# Reading a nanobody interface with ribosomal protein eL24

The starting design was a 119-residue nanobody modelled against eL24, a protein of the large ribosomal subunit. Every structure and binding outcome here came from computation, and none from measurement.

Target sequence: MEKRKCSFCGVAIEQGTGKLYARKDGTVFYFCSSKCQRNLNLGRIPRKVRWTEAGRKARGKAAK

Starting nanobody: QVQLVESGGGLVQAGGSLRLSCTASGRTSDIFNMAWFRQAPGKEREFLATVNWFYGNTYYMDSVKGRFTISRDKGKNTVYLQMDSLKPEDTAVYYCTAIELSRRRTRYWGQGTQVTVSS

The two are predicted to dock like this:
């Protein structure tokens, strides 16, 4: 069972939960919550947001 | 601006394998997804597979699922398409794309690389 990560915050999403959006133009998003979907739709960049996995890695806090 | 350069295309016999590469350069920090498309002569471009750049999720269209594998190496800004069990109907120009998550939501395209599968 492979867990997919939220496209915005990076948390693992259990199989059968969350929201998948897939378009024929190759745009594919997985969201753990409406909050992450709204953040991405507003144009926020995950690496610039402190509470995402990408944001923590950008600040050098990816360990643990 | 993001530039994409594909490589690895060529002529292969049916049942064979090829691995395509696509290297991104320029303003790559905001790339969200990279994907592969193909276009056979006289047909519309067909989406094949995509990978989320930072978190690694993959998605495949049914036409290639089980035969093609997308992967990426973030350290090299490169996405790969491993193509196995190739068929003559896979003959096409293969294009790499990248989607930048900005207010413009810009999609960038590579020049394409020819894959020819002979019977």
């Amino acid at each position: 069972m492979e867990k997919r990560k939220c496209s915005f915050c990076g948390v693992a999403i259990e199989q059968g939960t969350g929201k998948l959006y897939a378009r024929k133009d190759g745009t594919v998003f997985y969201f753990c919550s409406s909050k992450c979907q709204r953040n991405l739709n507003l144009g926020r960049i995950p690496r610039k947001v402190r509470w995402t996995e990408a944001g923590r890695k950008a600040r050098g806090k990816a360990a643990k | 601006q993001v530039q994409l350069v594909e490589s690895g295309g060529g002529l292969v016999q049916a049942g064979g394998s090829l691995r395509l590469s696509c290297t991104a350069s320029g303003r790559t920090s905001d790339i969200f997804n990279m994907a592969w498309f193909r276009q056979a002569p006289g047909k519309e471009r067909e989406f094949l597979a995509t990978v989320n750049w930072f978190y690694g999720n993959t998605y495949y269209m049914d036409s290639v699922k089980g035969r093609f594998t997308i992967s990426r190496d973030k350290g090299k800004n490169t996405v790969y398409l491993q193509m196995d069990s190739l068929k003559p109907e896979d003959t096409a120009v293969y294009y790499c794309t990248a989607i930048e998550l900005s207010r413009r939501r810009t999609r960038y395209w590579g020049q394409g690389t020819q894959v020819t599968v002979s019977s």

Residues are numbered sequentially along each chain, without an antibody numbering scheme.

The nanobody met the target with all three CDR loops and some framework. CDR1 lay against target Ser7, Phe29 and Leu40, and its Asp30 formed a salt bridge with target Arg47. CDR2 covered the target's N-terminal loop and neighbouring strands, while CDR3 reached target Asp25, Thr27, Leu40 and Asn41. Framework Phe37 and Phe47 rested on target Asp25 and Gly26, respectively.

Each step applied swaps to the parent, meaning the best design up to that point, and was compared with it. Swapped residues always belong to the binder.

## Step 1: Thr50→His/Asn52→Tyr

In CDR2, Thr50 rested on target Val28, and Asn52 grazed target Ser7. Predicted affinity fell, and the parent was kept. The variant could not be placed reliably, so its contacts were unknown. Two rings may have crowded space suited to smaller side chains.

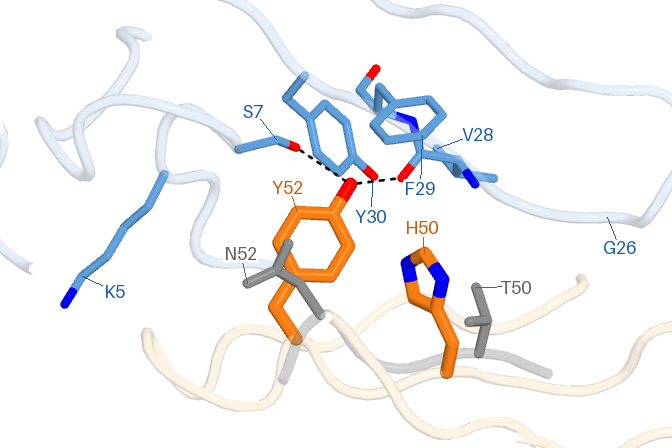
Thr50→His/Asn52→Tyr near target Ser7 and Val28, with old side chains gray, new ones orange and target residues blue. The close-ups each come from a single predicted structure, whose polar contacts are dashed; the text goes by what most predictions agree on, which may be fewer bonds.

## Step 2: Tyr55→Arg/Asn57→His

Tyr55 of CDR2 lay along target Lys5 through Gly10, touched Glu53, and hydrogen-bonded to the target backbone at Phe8 and Ala54. Its neighbour Asn57 contacted target Arg4 and Tyr30 and bonded to the Lys5 backbone. The pair was predicted to weaken binding greatly and was dropped. No dependable pose emerged. Arginine probably replaced the ring poorly while bringing positive charge to a basic region.

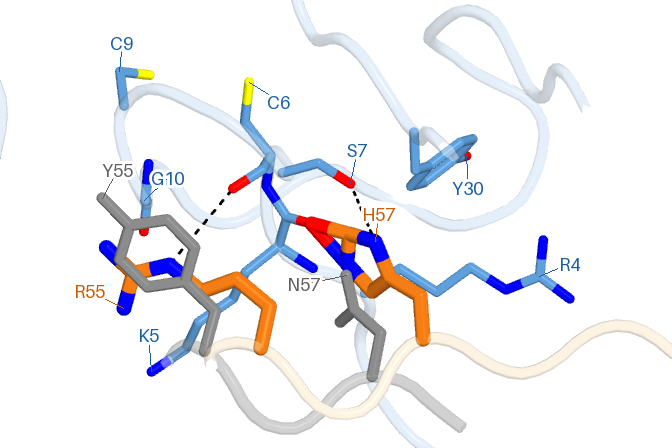
Tyr55→Arg/Asn57→His beside target Arg4, Lys5, Ser7 and Tyr30.

## Step 3: Phe32→Gly/Asn57→Leu

Phe32 of CDR1 sat against target Ser7, Phe29 and Leu40, while Asn57 bonded to the backbone of target Lys5. The calculation disfavored this variant, leaving the parent in place. Its pose was uncertain, but glycine offers no side chain to bury and leucine's cannot hydrogen-bond, so either swap could have been costly.

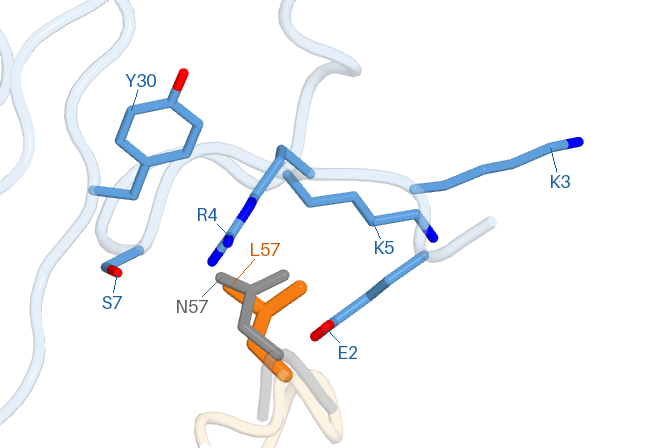
Asn57→Leu near target Arg4, Lys5 and Tyr30.

## Step 4: Tyr59→Phe/Arg107→Tyr

Tyr59 of CDR2 covered target Leu20, Ala22 and Val28, and Arg107 of CDR3 bonded to the backbone of target Asp25. Predicted binding was essentially unchanged, so the parent stayed. Phe59 kept target Ala22 and Val28 but lost Leu20, while Tyr107 hydrogen-bonded to target Thr27. Retaining a ring at 59 and trading one bond for another may have left the balance even.

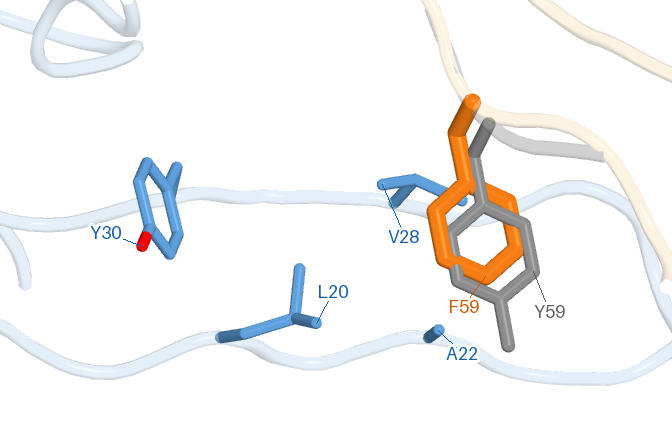
Tyr59→Phe against target Leu20, Ala22 and Val28.

## Step 5: Phe54→Lys/Arg105→Tyr

Phe54 of CDR2 touched target Ala54, and Arg105 of CDR3 bonded to the backbone of target Asn41. These swaps were predicted to destabilize the complex and were discarded. The model did not settle on a pose. Added positive charge near a basic target, or loss of the arginine's bond, could have been responsible.

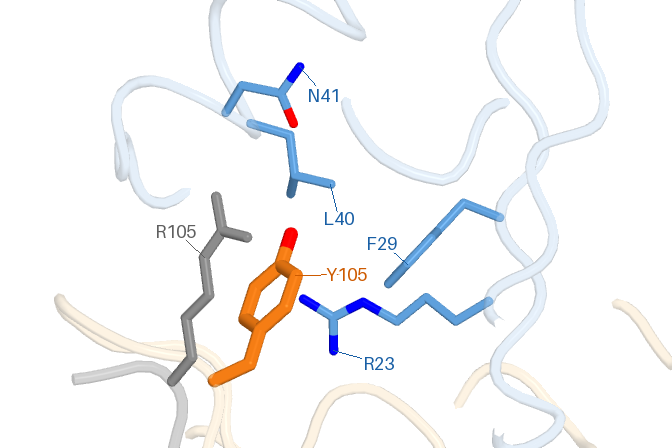
Arg105→Tyr near target Phe29, Leu40 and Asn41.

## Step 6: Phe54→Tyr/Tyr55→Leu

These CDR2 neighbours both contacted target Ala54, with Tyr55 also spanning the N-terminal loop. Predicted binding was weaker, and neither swap was retained. Without a trustworthy pose, the cause remained open. Leucine was the likelier suspect, since it removed both a flat ring and a hydrogen-bonding group.

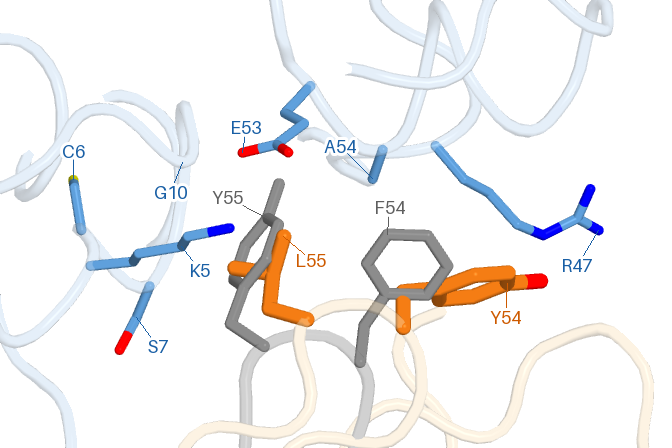
Phe54→Tyr/Tyr55→Leu among target Lys5, Ser7, Glu53 and Ala54.

## Step 7: Asn33→Ile/Thr50→Pro

Both original residues met target Val28: Asn33 of CDR1 bonded to its backbone, and Thr50 lay against it. Predicted affinity dropped, so the parent remained. The binding geometry was unresolved. Proline lacks a backbone NH and may have distorted the strand leading into CDR2, though isoleucine's share was unknown.

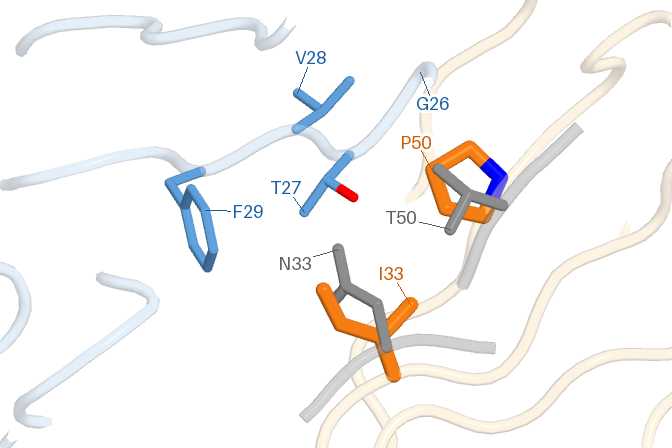
Asn33→Ile/Thr50→Pro beside target Thr27, Val28 and Phe29.

## Step 8: Asn33→Leu/Asn57→Glu

The two asparagines bonded to the target backbone, Asn33 at Val28 and Asn57 at Lys5. The calculation was about neutral on the pair, which was not adopted. Leu33 only brushed the target. Glu57 preserved the bond to Lys5 and added a salt bridge with target Arg4, and the backbone of binder Thr58 also bonded to Arg4. Gains here may have offset the bond lost at 33.

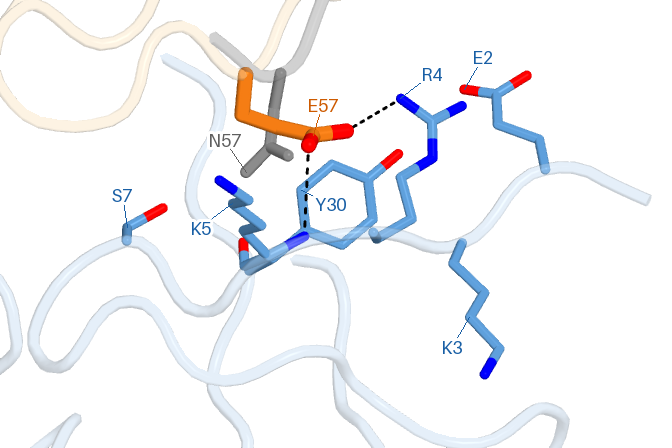
Asn57→Glu near target Arg4, Lys5 and Tyr30.

## Step 9: Tyr55→Lys/Arg107→Tyr

Tyr55 lined the target's N-terminal loop, and Arg107 bonded to the backbone of target Asp25. Predicted affinity fell sharply, and the parent was kept. No reliable placement was found. Because Tyr107 had been tolerated in step 4, suspicion fell on Lys55, a flexible cation standing in for a rigid ring.

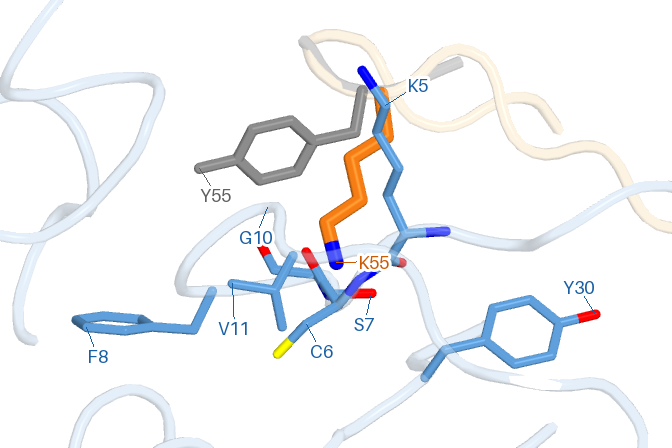
Tyr55→Lys, overlaid on the parent's pose, near target Lys5, Ser7, Phe8 and Gly10.

## Step 10: Tyr55→Pro/Tyr59→Phe

Tyr55 bonded to the backbone of target Phe8 and Ala54, while Tyr59 covered target Leu20, Ala22 and Val28. The calculation disfavored the combination, and it was set aside. Its pose was unclear. Phe59 had also been tolerated in step 4, which pointed to proline, too short to reproduce the tyrosine's contacts.

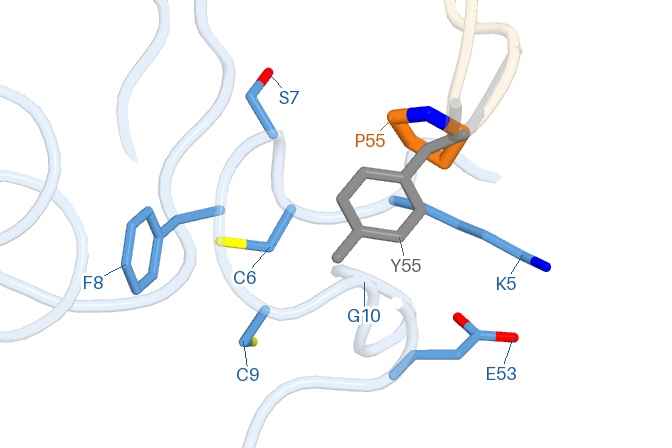
Tyr55→Pro beside target Ser7, Phe8, Cys9 and Glu53.

## Step 11: Ile99→Arg/Ser102→Gly

In CDR3, Ile99 leaned on target Thr27, and Ser102 had no consistent partner. Predicted affinity rose, and this variant became the parent. Arg99 hydrogen-bonded to target Thr27, while Gly102 lightly touched target Gly43 and Ile45. A long polar side chain may have suited this edge, or glycine may have helped the loop settle; their effects were not separated.

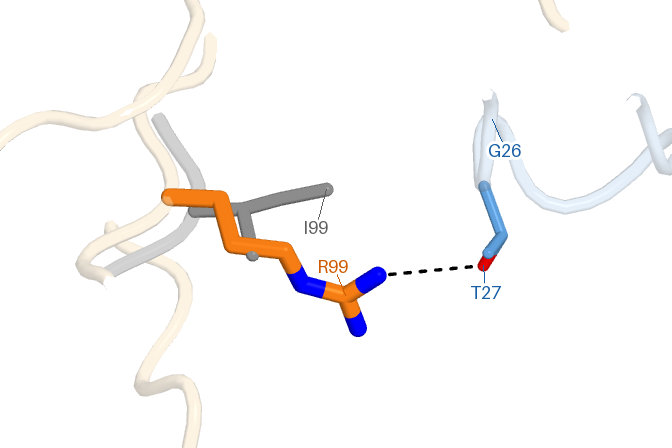
Ile99→Arg near target Gly26 and Thr27.

## Step 12: Tyr55→Met/Arg105→Tyr

In the new parent, Tyr55 still bonded to the backbone of target Phe8 and Ala54. Arg105 bonded to target Asn41 and the Leu40 backbone. The swaps were predicted to destabilize the complex severely and were rejected. No credible pose resulted. Methionine supplies bulk without a ring or hydroxyl, though losing Arg105 may also have mattered.

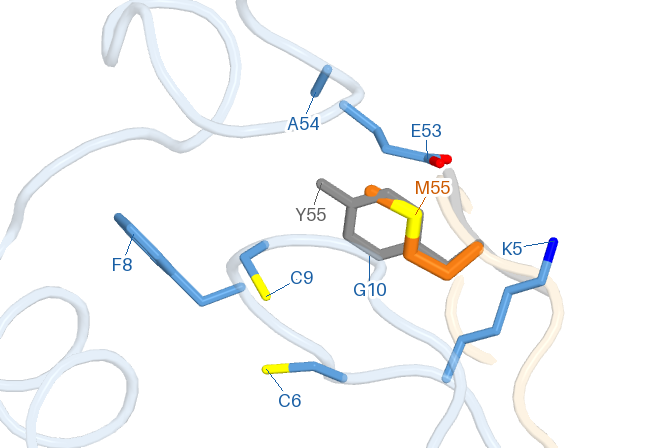
Tyr55→Met among target Lys5, Phe8, Glu53 and Ala54.

## Step 13: Asn33→Asp/Asn57→Asp

Asn33 now only skimmed target Gly26, while Asn57 touched target Arg4 and bonded to the Lys5 backbone. The pair was predicted to strengthen binding, and both swaps were carried forward.

Asp57 kept that backbone bond and added a salt bridge with target Arg4, whereas Asp33 made only slight contact with target Val28. Elsewhere, binder Met61 reached target Lys24, Arg107 shifted its bond to the target Gly26 backbone, and Arg99 lost its bond to target Thr27. Adding negative charge without changing shape plausibly suited this basic target. Glu57 had formed the same bridge without a net gain, however, so side-chain length or the residue at 33 may also have mattered.

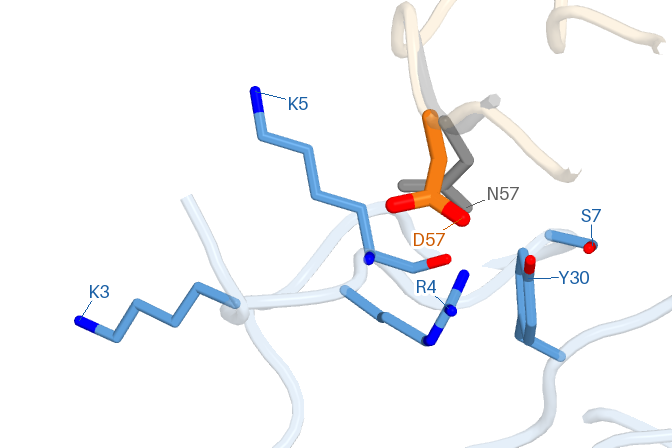
Asn57→Asp beside target Arg4 and Lys5.

## Step 14: Phe32→His/Asp57→Tyr

Phe32 contacted target Ser7, Phe29 and Leu40, and Asp57 engaged target Arg4 and Lys5. Predicted binding was much weaker, so the parent stood. His32 retained only target Phe29. Tyr57 touched target Lys5 and Tyr30 and bonded to Ser7, but the salt bridge and backbone bond were gone. The new contacts apparently could not repay the losses at both sites.

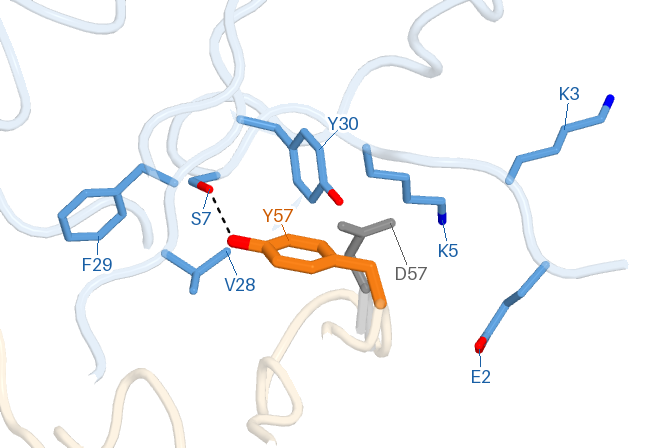
Asp57→Tyr near target Lys5, Ser7 and Tyr30.

## Step 15: Phe32→Tyr/Thr50→Asn

Phe32 occupied the patch around target Phe29 and Leu40, and Thr50 rested on target Val28. This variant was strongly disfavored by the calculation and went no further. Tyr32 gained a bond to the backbone of target Ser7 but lost Leu40, while Asn50 still touched target Val28. These modest changes did not fully explain the fall, although burying polar groups against hydrophobic residues may have contributed.

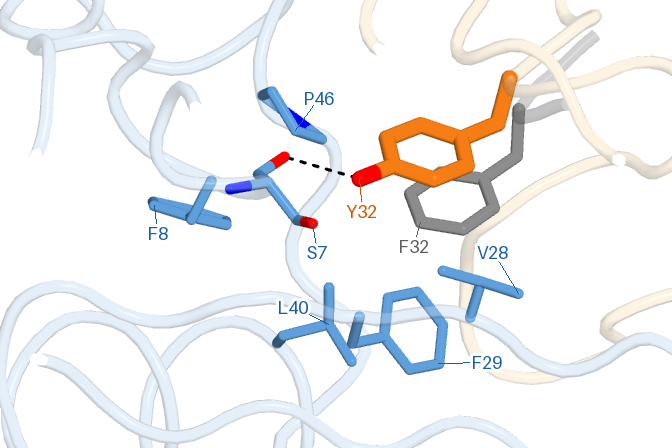
Phe32→Tyr among target Ser7, Phe29 and Leu40.

## Step 16: Tyr55→Phe/Tyr59→Asn

Tyr55 here bonded to the backbone of target Phe8, Cys9 and Ala54, and Tyr59 covered target Leu20, Ala22 and Val28. Predicted affinity fell steeply, and the parent was retained. The pose was indeterminate. Phe55 lacked the hydroxyl needed for those bonds, but Asn59 also removed a ring from a hydrophobic patch, so neither could be blamed alone.

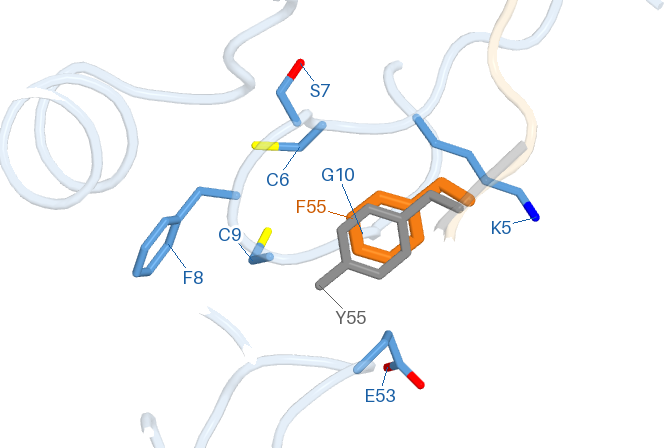
Tyr55→Phe, overlaid on the parent's pose, beside target Phe8, Cys9 and Glu53.

## Step 17: Ser29→Leu/Phe54→Arg

Ser29 of CDR1 bonded through its backbone to target Arg47, while Phe54 touched target Ala54. The swaps were predicted to weaken binding substantially and were not kept. The variant had no well-defined placement. A backbone bond can survive a side-chain change, so repulsion between Arg54 and the basic target seemed the likelier cause.

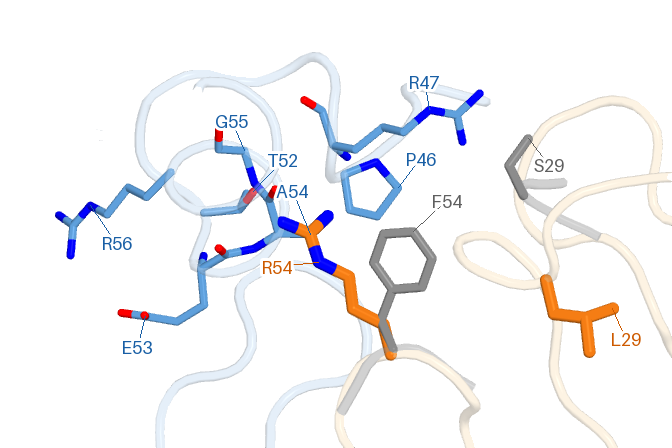
Ser29→Leu/Phe54→Arg, overlaid on the parent's pose, near target Arg47, Ala54 and Arg56.

## Step 18: Ser29→Leu/Phe54→Glu

The same residues were swapped, again with Ser29 bonded to target Arg47 and Phe54 against target Ala54. Predicted binding was stronger, and both swaps were adopted. Leu29 preserved the backbone bond, and Glu54 still touched target Ala54.

Steps 17 and 18 differed only at position 54, so the calculation clearly preferred glutamate to arginine there. No new salt bridge appeared, suggesting longer-range attraction to basic residues such as target Arg47 and Lys57. Leu29's share of the gain over the parent remained unknown.

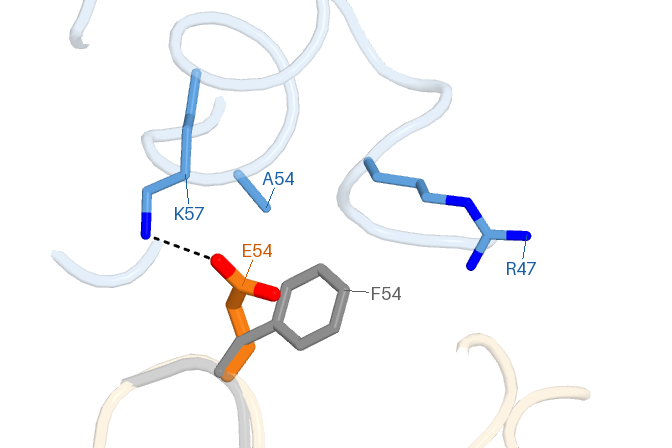
Phe54→Glu near target Arg47, Ala54 and Lys57.

## The resulting design

The best design came from step 18 and carried Ser29→Leu/Asn33→Asp/Phe54→Glu/Asn57→Asp/Ile99→Arg/Ser102→Gly. Its predicted binding was far stronger than the starting design's, although the modelled interface was only moderately certain.

Final nanobody: QVQLVESGGGLVQAGGSLRLSCTASGRTLDIFDMAWFRQAPGKEREFLATVNWEYGDTYYMDSVKGRFTISRDKGKNTVYLQMDSLKPEDTAVYYCTARELGRRRTRYWGQGTQVTVSS

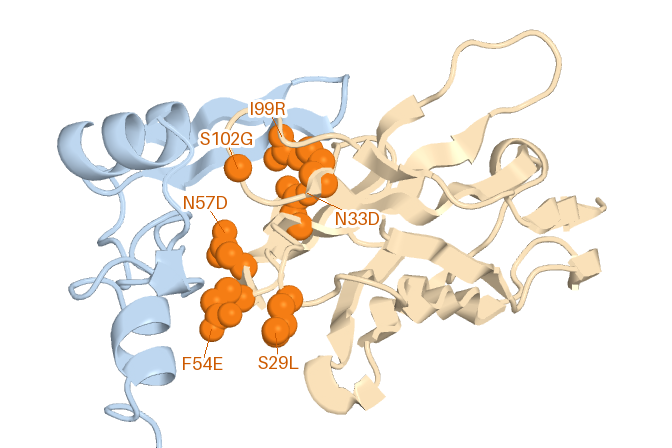
The whole final complex, with the target pale blue, the binder pale orange and side chains that differ from the start as orange spheres.

## What this target wants from a binder

The predictions favored keeping Tyr55, whose ring lined the target's N-terminal loop while its hydroxyl could bond to the backbone. Every variant that replaced it fared worse, though each carried a second swap. They also favored hydrophobic cover over the target's Phe29 and Val28 patches: phenylalanine at binder position 32, a compact threonine at 50, and an aromatic ring at 59.

Around this core, the calculation favored acidic residues facing the target's basic surface. Binder Asp57 paired with target Arg4, binder Asp30 kept its bridge to target Arg47, and Glu54 was preferred to arginine. Positive charge still had a place in CDR3, where Arg99, Arg105 and Arg107 all bonded to the target backbone in the final model.

The predictions argued against cations at binder positions 54 and 55, against shrinking Phe32 or making it more polar, and against bulky or proline replacements at 50. At 57, they disfavored variants carrying histidine, leucine or tyrosine, and favored a short acid that kept the backbone hydrogen bond.